# Designing a nanobody against a RovC-like DNA-binding domain

The target is a protein from Alphaproteobacteria annotated as containing a DNA-binding domain like that of RovC, a type VI secretion system transcription factor. The sequence used here may be just one domain of it.

Target sequence: MSQFLDEPPQSEGLTDYDREHMKLYLRLLDAARDGADWREAARILFGVDPDAEPTRYQRMHDTHLARARWMSETGYRLLANEKQPHQP

The site is mostly helical, with one face running from R19 to L29 and another from S72 to A80, flanked by loop residues such as L14 and E82. The binder is a nanobody, and both chains are numbered sequentially, without an antibody numbering scheme.

Starting nanobody: EVQLVESGGGLVQPGGSLRLSCAASGRTDDTFVMGWYRQAPGKGRELVAGIVSAVGHTGYADSVKGRFTISRDNAKNTLYLQMNSLRPEDTAVYYCAFLIADDGSSPPGYYTYWGQGTLVTVSS

Backbone model:
Amino acid sequence: MSQFLDEPPQSEGLTDYDREHMKLYLRLLDAARDGADWREAARILFGVDPDAEPTRYQRMHDTHLARARWMSETGYRLLANEKQPHQP
Amino acid sequence: EVQLVESGGGLVQPGGSLRLSCAASGRTDDTFVMGWYRQAPGKGRELVAGIVSAVGHTGYADSVKGRFTISRDNAKNTLYLQMNSLRPEDTAVYYCAFLIADDGSSPPGYYTYWGQGTLVTVSS
């Protein structure tokens, strides 16, 4: 799955979309911590031209970052609810 | 590949302390959250403590709050669990786990890597 939704699905727990895009969420958190502008993050991380549809792509960036922050704030509890998807 | 090795377990009297270590090697740069789990005899594995790598938020099971502290040393790529005021019900095999994001595998998602475990016995 390489396609990004305009907004991530919302849930009280992890969604399949979240699991498939966890690296995107990590990169968004890193970019925000480093003070990156949303246009730069959108171009690099979503692979879009933020100037082509600025309202849409800013919303895309902001909603995914908000989801990533939520996951970061609840990450410990997310582990408690996860089945083991792979074995070492 | 990620490898995790726990150490620091042992036999301790109630009220005592132990510090567990989990040394990580391999590809750990996309770690989202790290944690300690434990499994007592005849019981399922339970999450004890976790720390989110990006922001350092920590969380604990209610049964260990105020007694256990999770921490990490990024320079040594090592996760710690400081266990104080130990009780007999803390007796278990303790496992560390790293949840690592993986968008290059099929299916895409994440992997949880586990160590082999270290035994903690709390007995009077």

Every structure and binding outcome described here is computed rather than measured. Each step mutates the parent sequence, meaning the best design so far, and is compared with it.

## The CDR loops along the helices

Step 1. What does H57K do in CDR2, where the binder's histidine rests against the target's E73?

Result: The mutation is predicted to destabilize the complex. Lysine might seem a natural partner for glutamate, but the mutant cannot be placed reliably, so no contacts explain the loss.

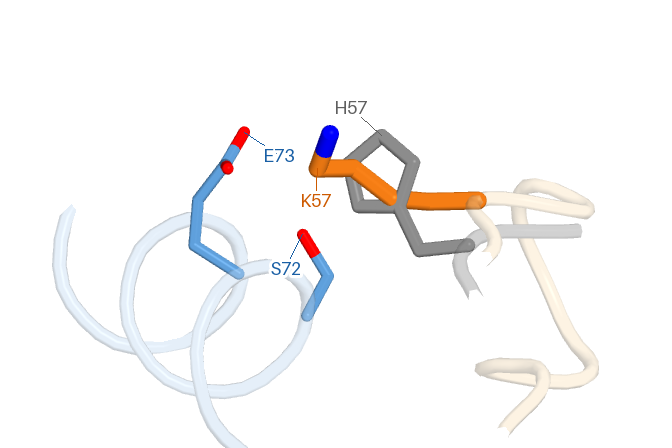
H57K near the target's S72 and E73, with the old side chain in gray, the new one in orange and target residues in blue. Dashes in these pictures mark polar contacts in a single prediction; the description keeps to bonds found in a majority of the models.

Step 2. The binder's F32, in CDR1, lies against the target's M22, L26 and M71. How does F32H fare?

Result: A large destabilization is predicted, and the binding position becomes uncertain. Histidine keeps a ring, but it is probably too polar for these greasy neighbors.

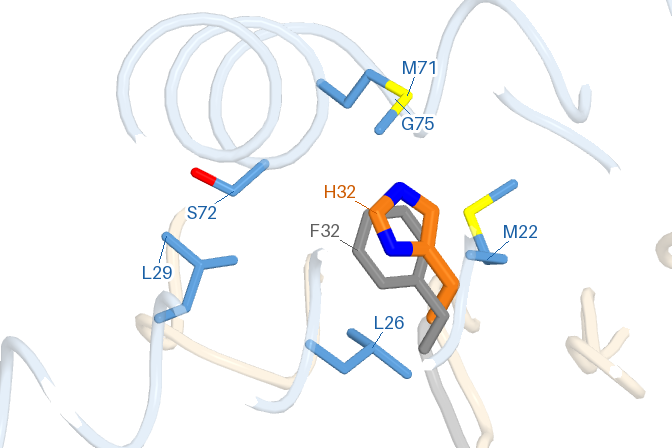
F32H with target residues including M22, L26 and M71.

Step 3. What about F32Q, which offers the same methionines and leucine a flexible amide?

Result: This too is predicted to destabilize the complex greatly, with no dependable binding geometry. Both replacements are polar, suggesting that the patch needs a hydrophobic partner.

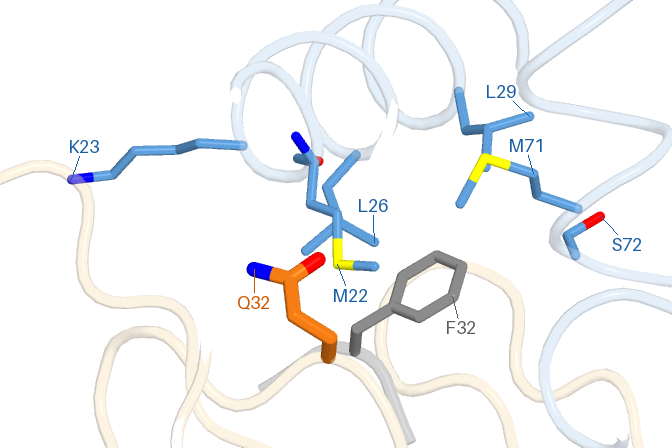
F32Q with target residues including M22, L26 and M71.

Step 4. In CDR3, the binder's D103 forms a salt bridge with the target's K23. What happens with D103W?

Result: Tryptophan is predicted to destabilize the complex. The arrangement of the chains is unclear, but removing the negative charge and adding bulk are both plausible causes.

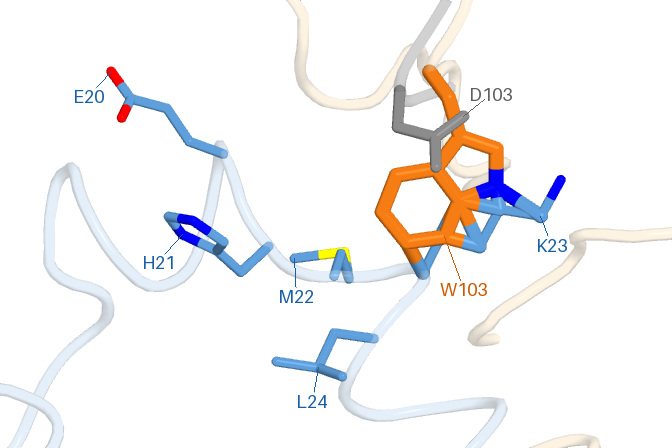
D103W beside target residues E20 through L24.

Step 5. The binder's V52 sits against the target's S72 and G75. What is the effect of V52T?

Result: Predicted stability is essentially unchanged, and the parent stays. Threonine keeps the contact with S72 but not G75. Its valine-like shape probably makes it an adequate substitute.

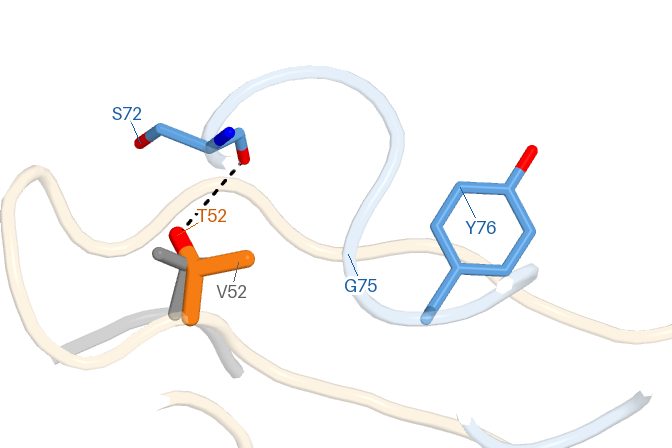
V52T beside the target's S72, G75 and Y76.

Step 6. How do V52F, G59N and L99G behave together? In the parent, V52 meets the target's S72 and G75, G59 grazes its Y76, and L99 lies against its L79.

Result: The combination is predicted to destabilize the complex and yields no trustworthy placement. Phenylalanine could crowd the helix, and glycine removes a hydrophobic side chain, but the effects cannot be separated.

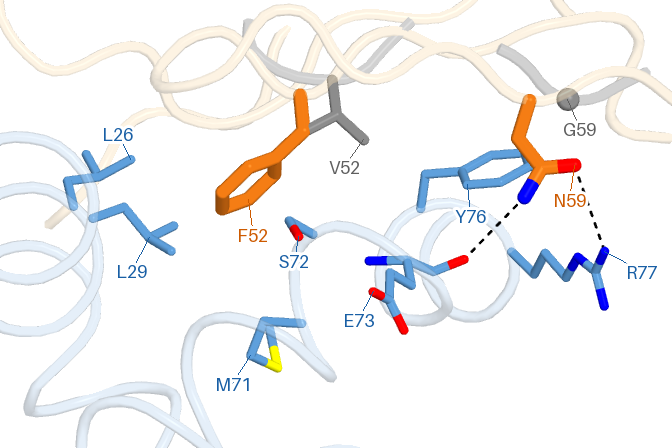
V52F and G59N with target residues including S72, Y76 and R77.

## CDR3 and the surface around R19

Step 7. The binder's Y110 touches the target's R19, M22 and E82, and hydrogen-bonds to E82 and, through backbone, to H86. What does Y110H change?

Result: The complex is predicted to be about as stable as before, so the parent is retained. Histidine still touches R19 and M22 but loses the hydrogen bonds, which suggests they contribute little here.

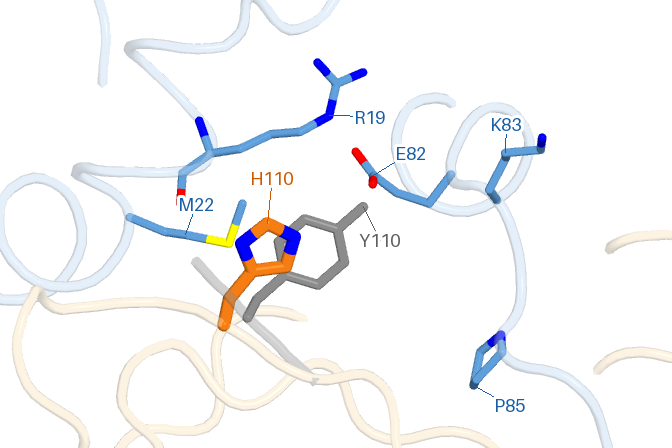
Y110H with target residues including R19, M22 and E82.

Step 8. The binder's P108 only brushes the target's M1 and E20. How does the complex respond to P108N?

Result: The mutation is predicted to stabilize the complex greatly, and it enters the parent sequence. Asparagine itself makes only glancing contact with the target's R19 and M22. However, the binder's D103 now nestles against E20 and H21 and hydrogen-bonds to the backbone of M22. Binder F32 loses target M71, and binder A101 loses target K23. Removing the rigid proline probably lets CDR3 settle more closely onto the helix.

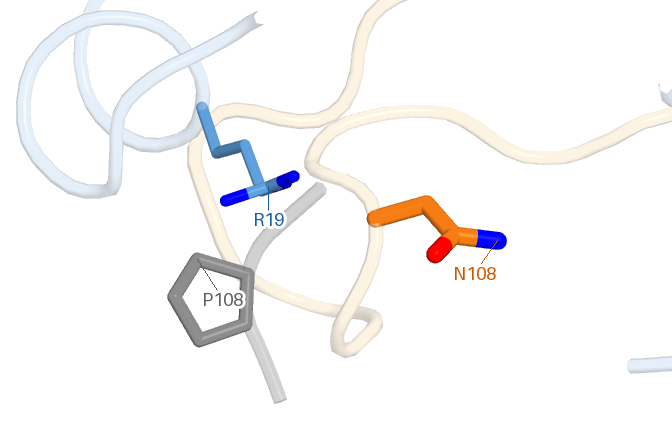
P108N near the target's R19, with the old binder laid onto the new pose.

Step 9. The binder's D103 now contacts the target's E20, H21 and K23 and hydrogen-bonds to the backbone of M22 and K23. What does D103Q do?

Result: Glutamine is predicted to destabilize the complex. It retains only a contact with K23, and the backbone hydrogen bond between binder G104 and target R19 disappears too. A short, negatively charged side chain seems better suited to this backbone than a longer, neutral one.

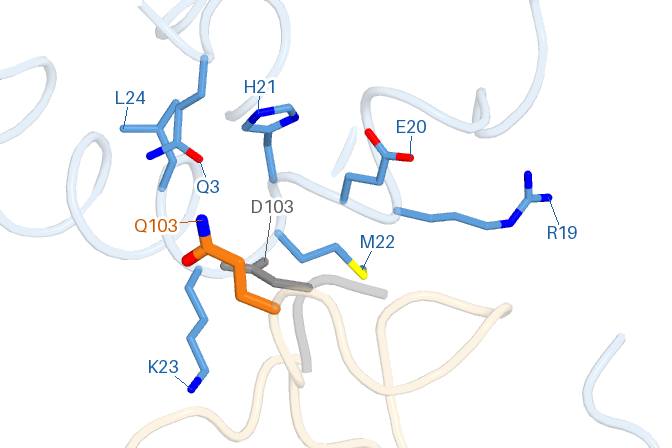
D103Q with target residues including E20, H21, M22 and K23.

Step 10. In the current parent, the binder's Y111 leans on P88 at the target's C-terminus. What follows from Y111T?

Result: The prediction is a more stable complex, and the mutation is carried forward. Threonine has no persistent target contact, while the binder's framework residue R45 gains one with the target's Q84. The contacts do not clearly explain the gain, though a bulky ring against the chain's end is evidently dispensable in the model.

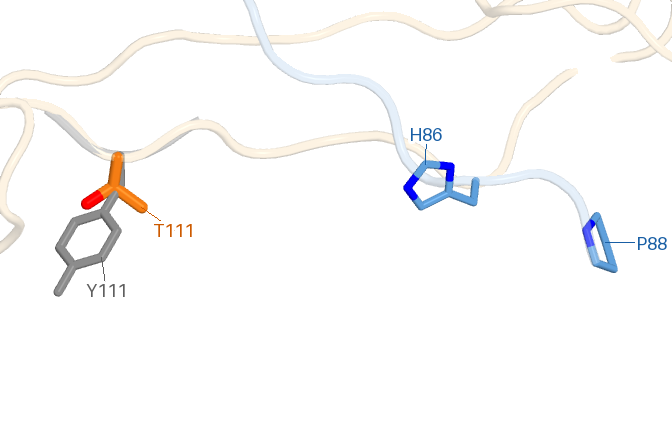
Y111T near the target's H86 and P88.

## The loops around K23 and L26

Step 11. What comes of combining D30L, T31W and I51W? The binder's D30 forms salt bridges with the target's K23 and R27, while T31 and I51 lightly touch its L26 and L79, respectively.

Result: Together they are predicted to destabilize the complex severely, and the binder shifts. L30 touches K23 and L26 without the salt bridges, W31 only skims L26, and W51 finds no lasting partner. Binder V33 trades the target's G75 and L79 for Y76. Lost charge pairing and added bulk may both matter, but neither is isolated.

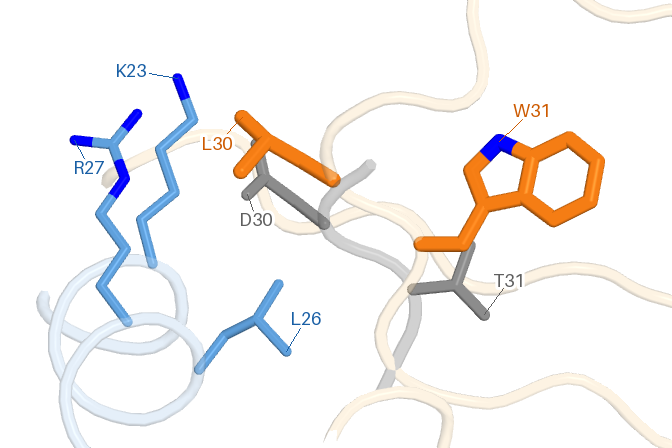
D30L and T31W beside the target's K23, L26 and R27.

Step 12. How does the set G59D, D103S and G109S perform? Binder G59 grazes the target's Y76, D103 holds the stretch from E20 to K23, and G109 lies lightly against R19 and M22.

Result: A much less stable complex is predicted, with the binder displaced. D59 gains a hydrogen bond to the target's Y76 and a salt bridge with R77, and S109 hydrogen-bonds to the backbone of R19 and M22. Yet S103 hardly reaches K23, and binder F32 and V33 lose the target's L78 and L79, respectively. The new polar contacts apparently cannot make up for these losses. Giving up D103 is a likely contributor, although the other mutations may share responsibility.

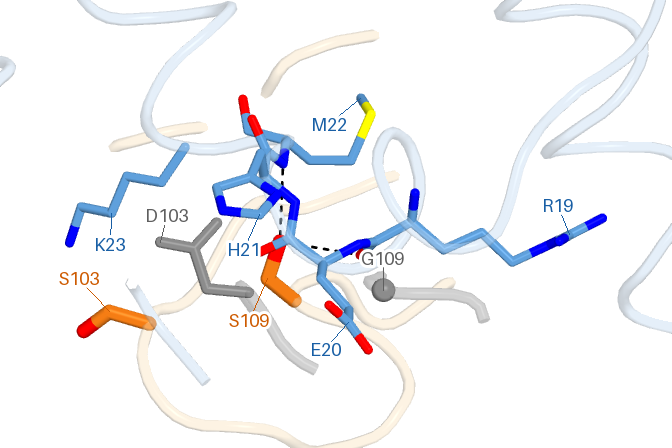
G109S and D103S beside target residues R19 through K23.

Step 13. What happens with I51W, A101L and G104K? Binder I51 is at the edge of the target's L79, A101 rests on M22, and G104 shares a backbone hydrogen bond with R19.

Result: This trio is predicted to destabilize the complex greatly, again moving the binder. L101 reaches the target's M22, L26 and Y76, but W51 and K104 make no consistent contact, and binder D30 loses its salt bridges. The larger side chains may be incompatible with the parent's fit, though no single one can be blamed.

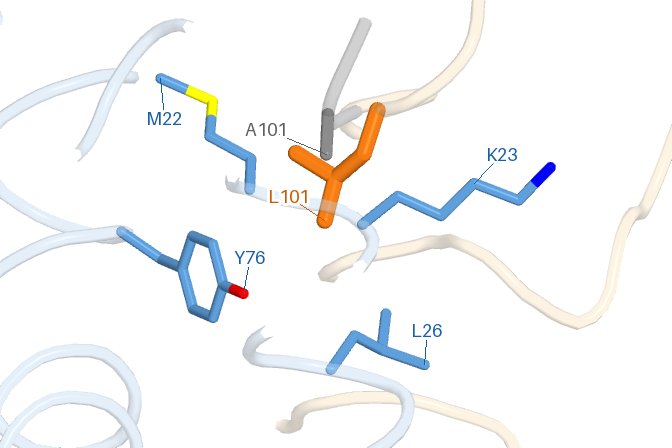
A101L with the target's M22, K23, L26 and Y76.

## The face from M22 to L79

Step 14. What is the effect of A101P alone, where the binder's alanine meets the target's M22?

Result: Proline is predicted to destabilize the complex sharply. It touches M22, K23 and L26, but the binder's D103 loses its hydrogen bond to the M22 backbone. Both proline here and leucine in step 13 widen the contact in designs that fare far worse, so extra bulk may disturb the seating of CDR3.

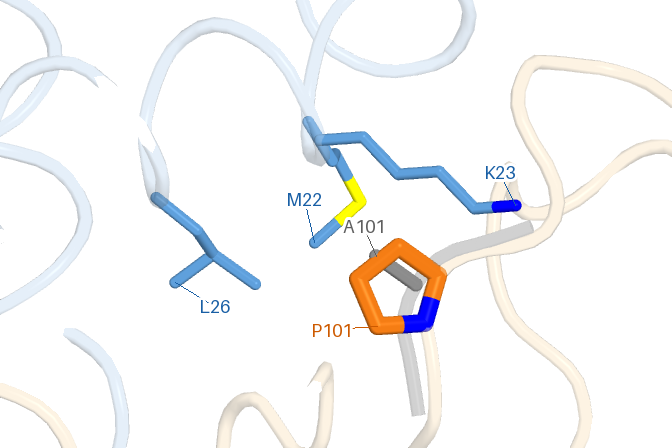
A101P beside the target's M22, K23 and L26.

Step 15. The binder's Y110 now lies against the target's M22. What does removing its hydroxyl with Y110F do?

Result: The change is predicted to destabilize the complex. Phenylalanine keeps M22 and adds L78, but a backbone hydrogen bond to the target's R19 moves from binder N108 to P107, and binder V33 loses target G75. Since histidine was tolerated in an earlier parent, this position may prefer a ring with a polar group, although the contacts do not establish that.

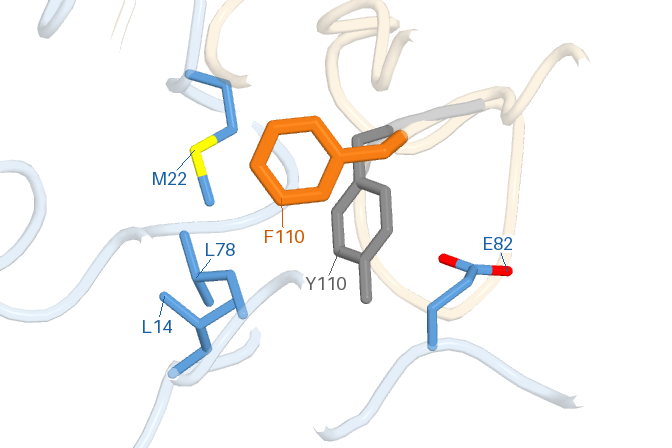
Y110F with the target's L14, M22, L78 and E82.

Step 16. How do V33A, V55T and I100T fare together? Binder V33 sits on the target's G75 and L79, V55 just brushes S72, and I100 has no regular target contact.

Result: The set is predicted to stabilize the complex and becomes the parent sequence. A33 keeps G75 and L79, while the two threonines remain as peripheral as the residues they replace. In the framework, binder Y37 gains the target's E82 and R45 loses Q84. Alanine may allow a closer approach to the helix, but the credit belongs to the group.

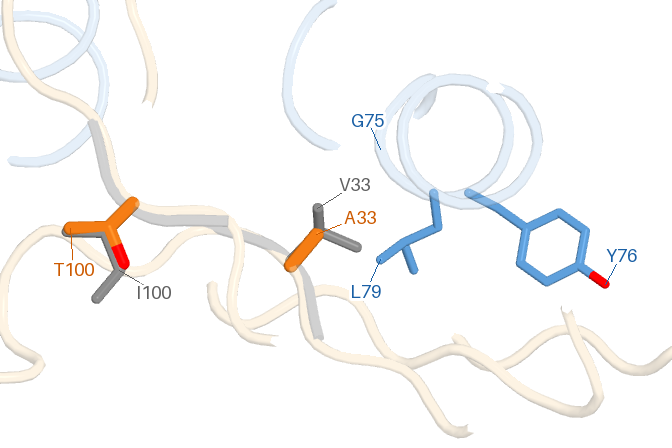
V33A and I100T with the target's G75, Y76 and L79.

## The complex as a whole

The best design carries V33A, V55T, I100T, P108N and Y111T. It is predicted to form a far more stable complex than the starting nanobody, and its interface is modelled with confidence.

Final nanobody: EVQLVESGGGLVQPGGSLRLSCAASGRTDDTFAMGWYRQAPGKGRELVAGIVSATGHTGYADSVKGRFTISRDNAKNTLYLQMNSLRPEDTAVYYCAFLTADDGSSPNGYTTYWGQGTLVTVSS

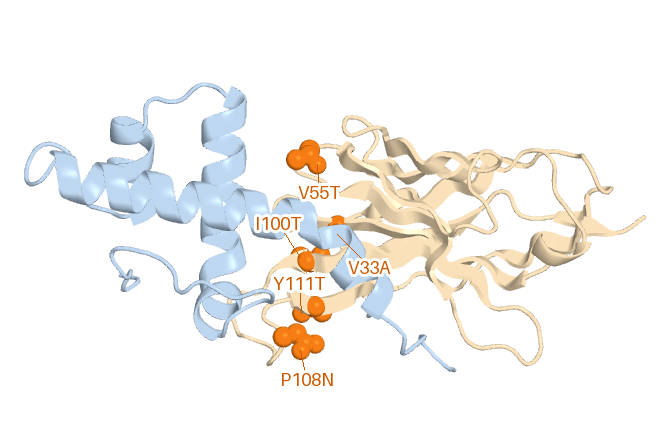
The whole final complex, with the target in pale blue, the binder in pale orange and side chains that differ from the start as orange spheres.

## What this target wants from a binder

The predictions favor a hydrophobic center with acidic residues alongside it. At the center, binder F32 covers the target's M22, L26 and L78, and polar replacements do poorly. Binder L47, L99 and Y37 gather around the target's L79, while compact side chains at binder positions 33 and 52 fit against the helix near G75.

Aspartate is favored at binder position 103, where it hydrogen-bonds to the backbone of the target's M22 and K23. Binder D30 pairs with the target's K23 and R27, although its value is never tested alone. In CDR3, the models favor alanine at 101, asparagine at 108, tyrosine over phenylalanine at 110, and threonine over tyrosine at 111.

They argue against proline at binder position 101 or 108, lysine at 57, and adding several bulky residues at once. Above all, they favor keeping CDR3 seated against the target's R19 to K23 stretch over adding contacts that come at the expense of that fit.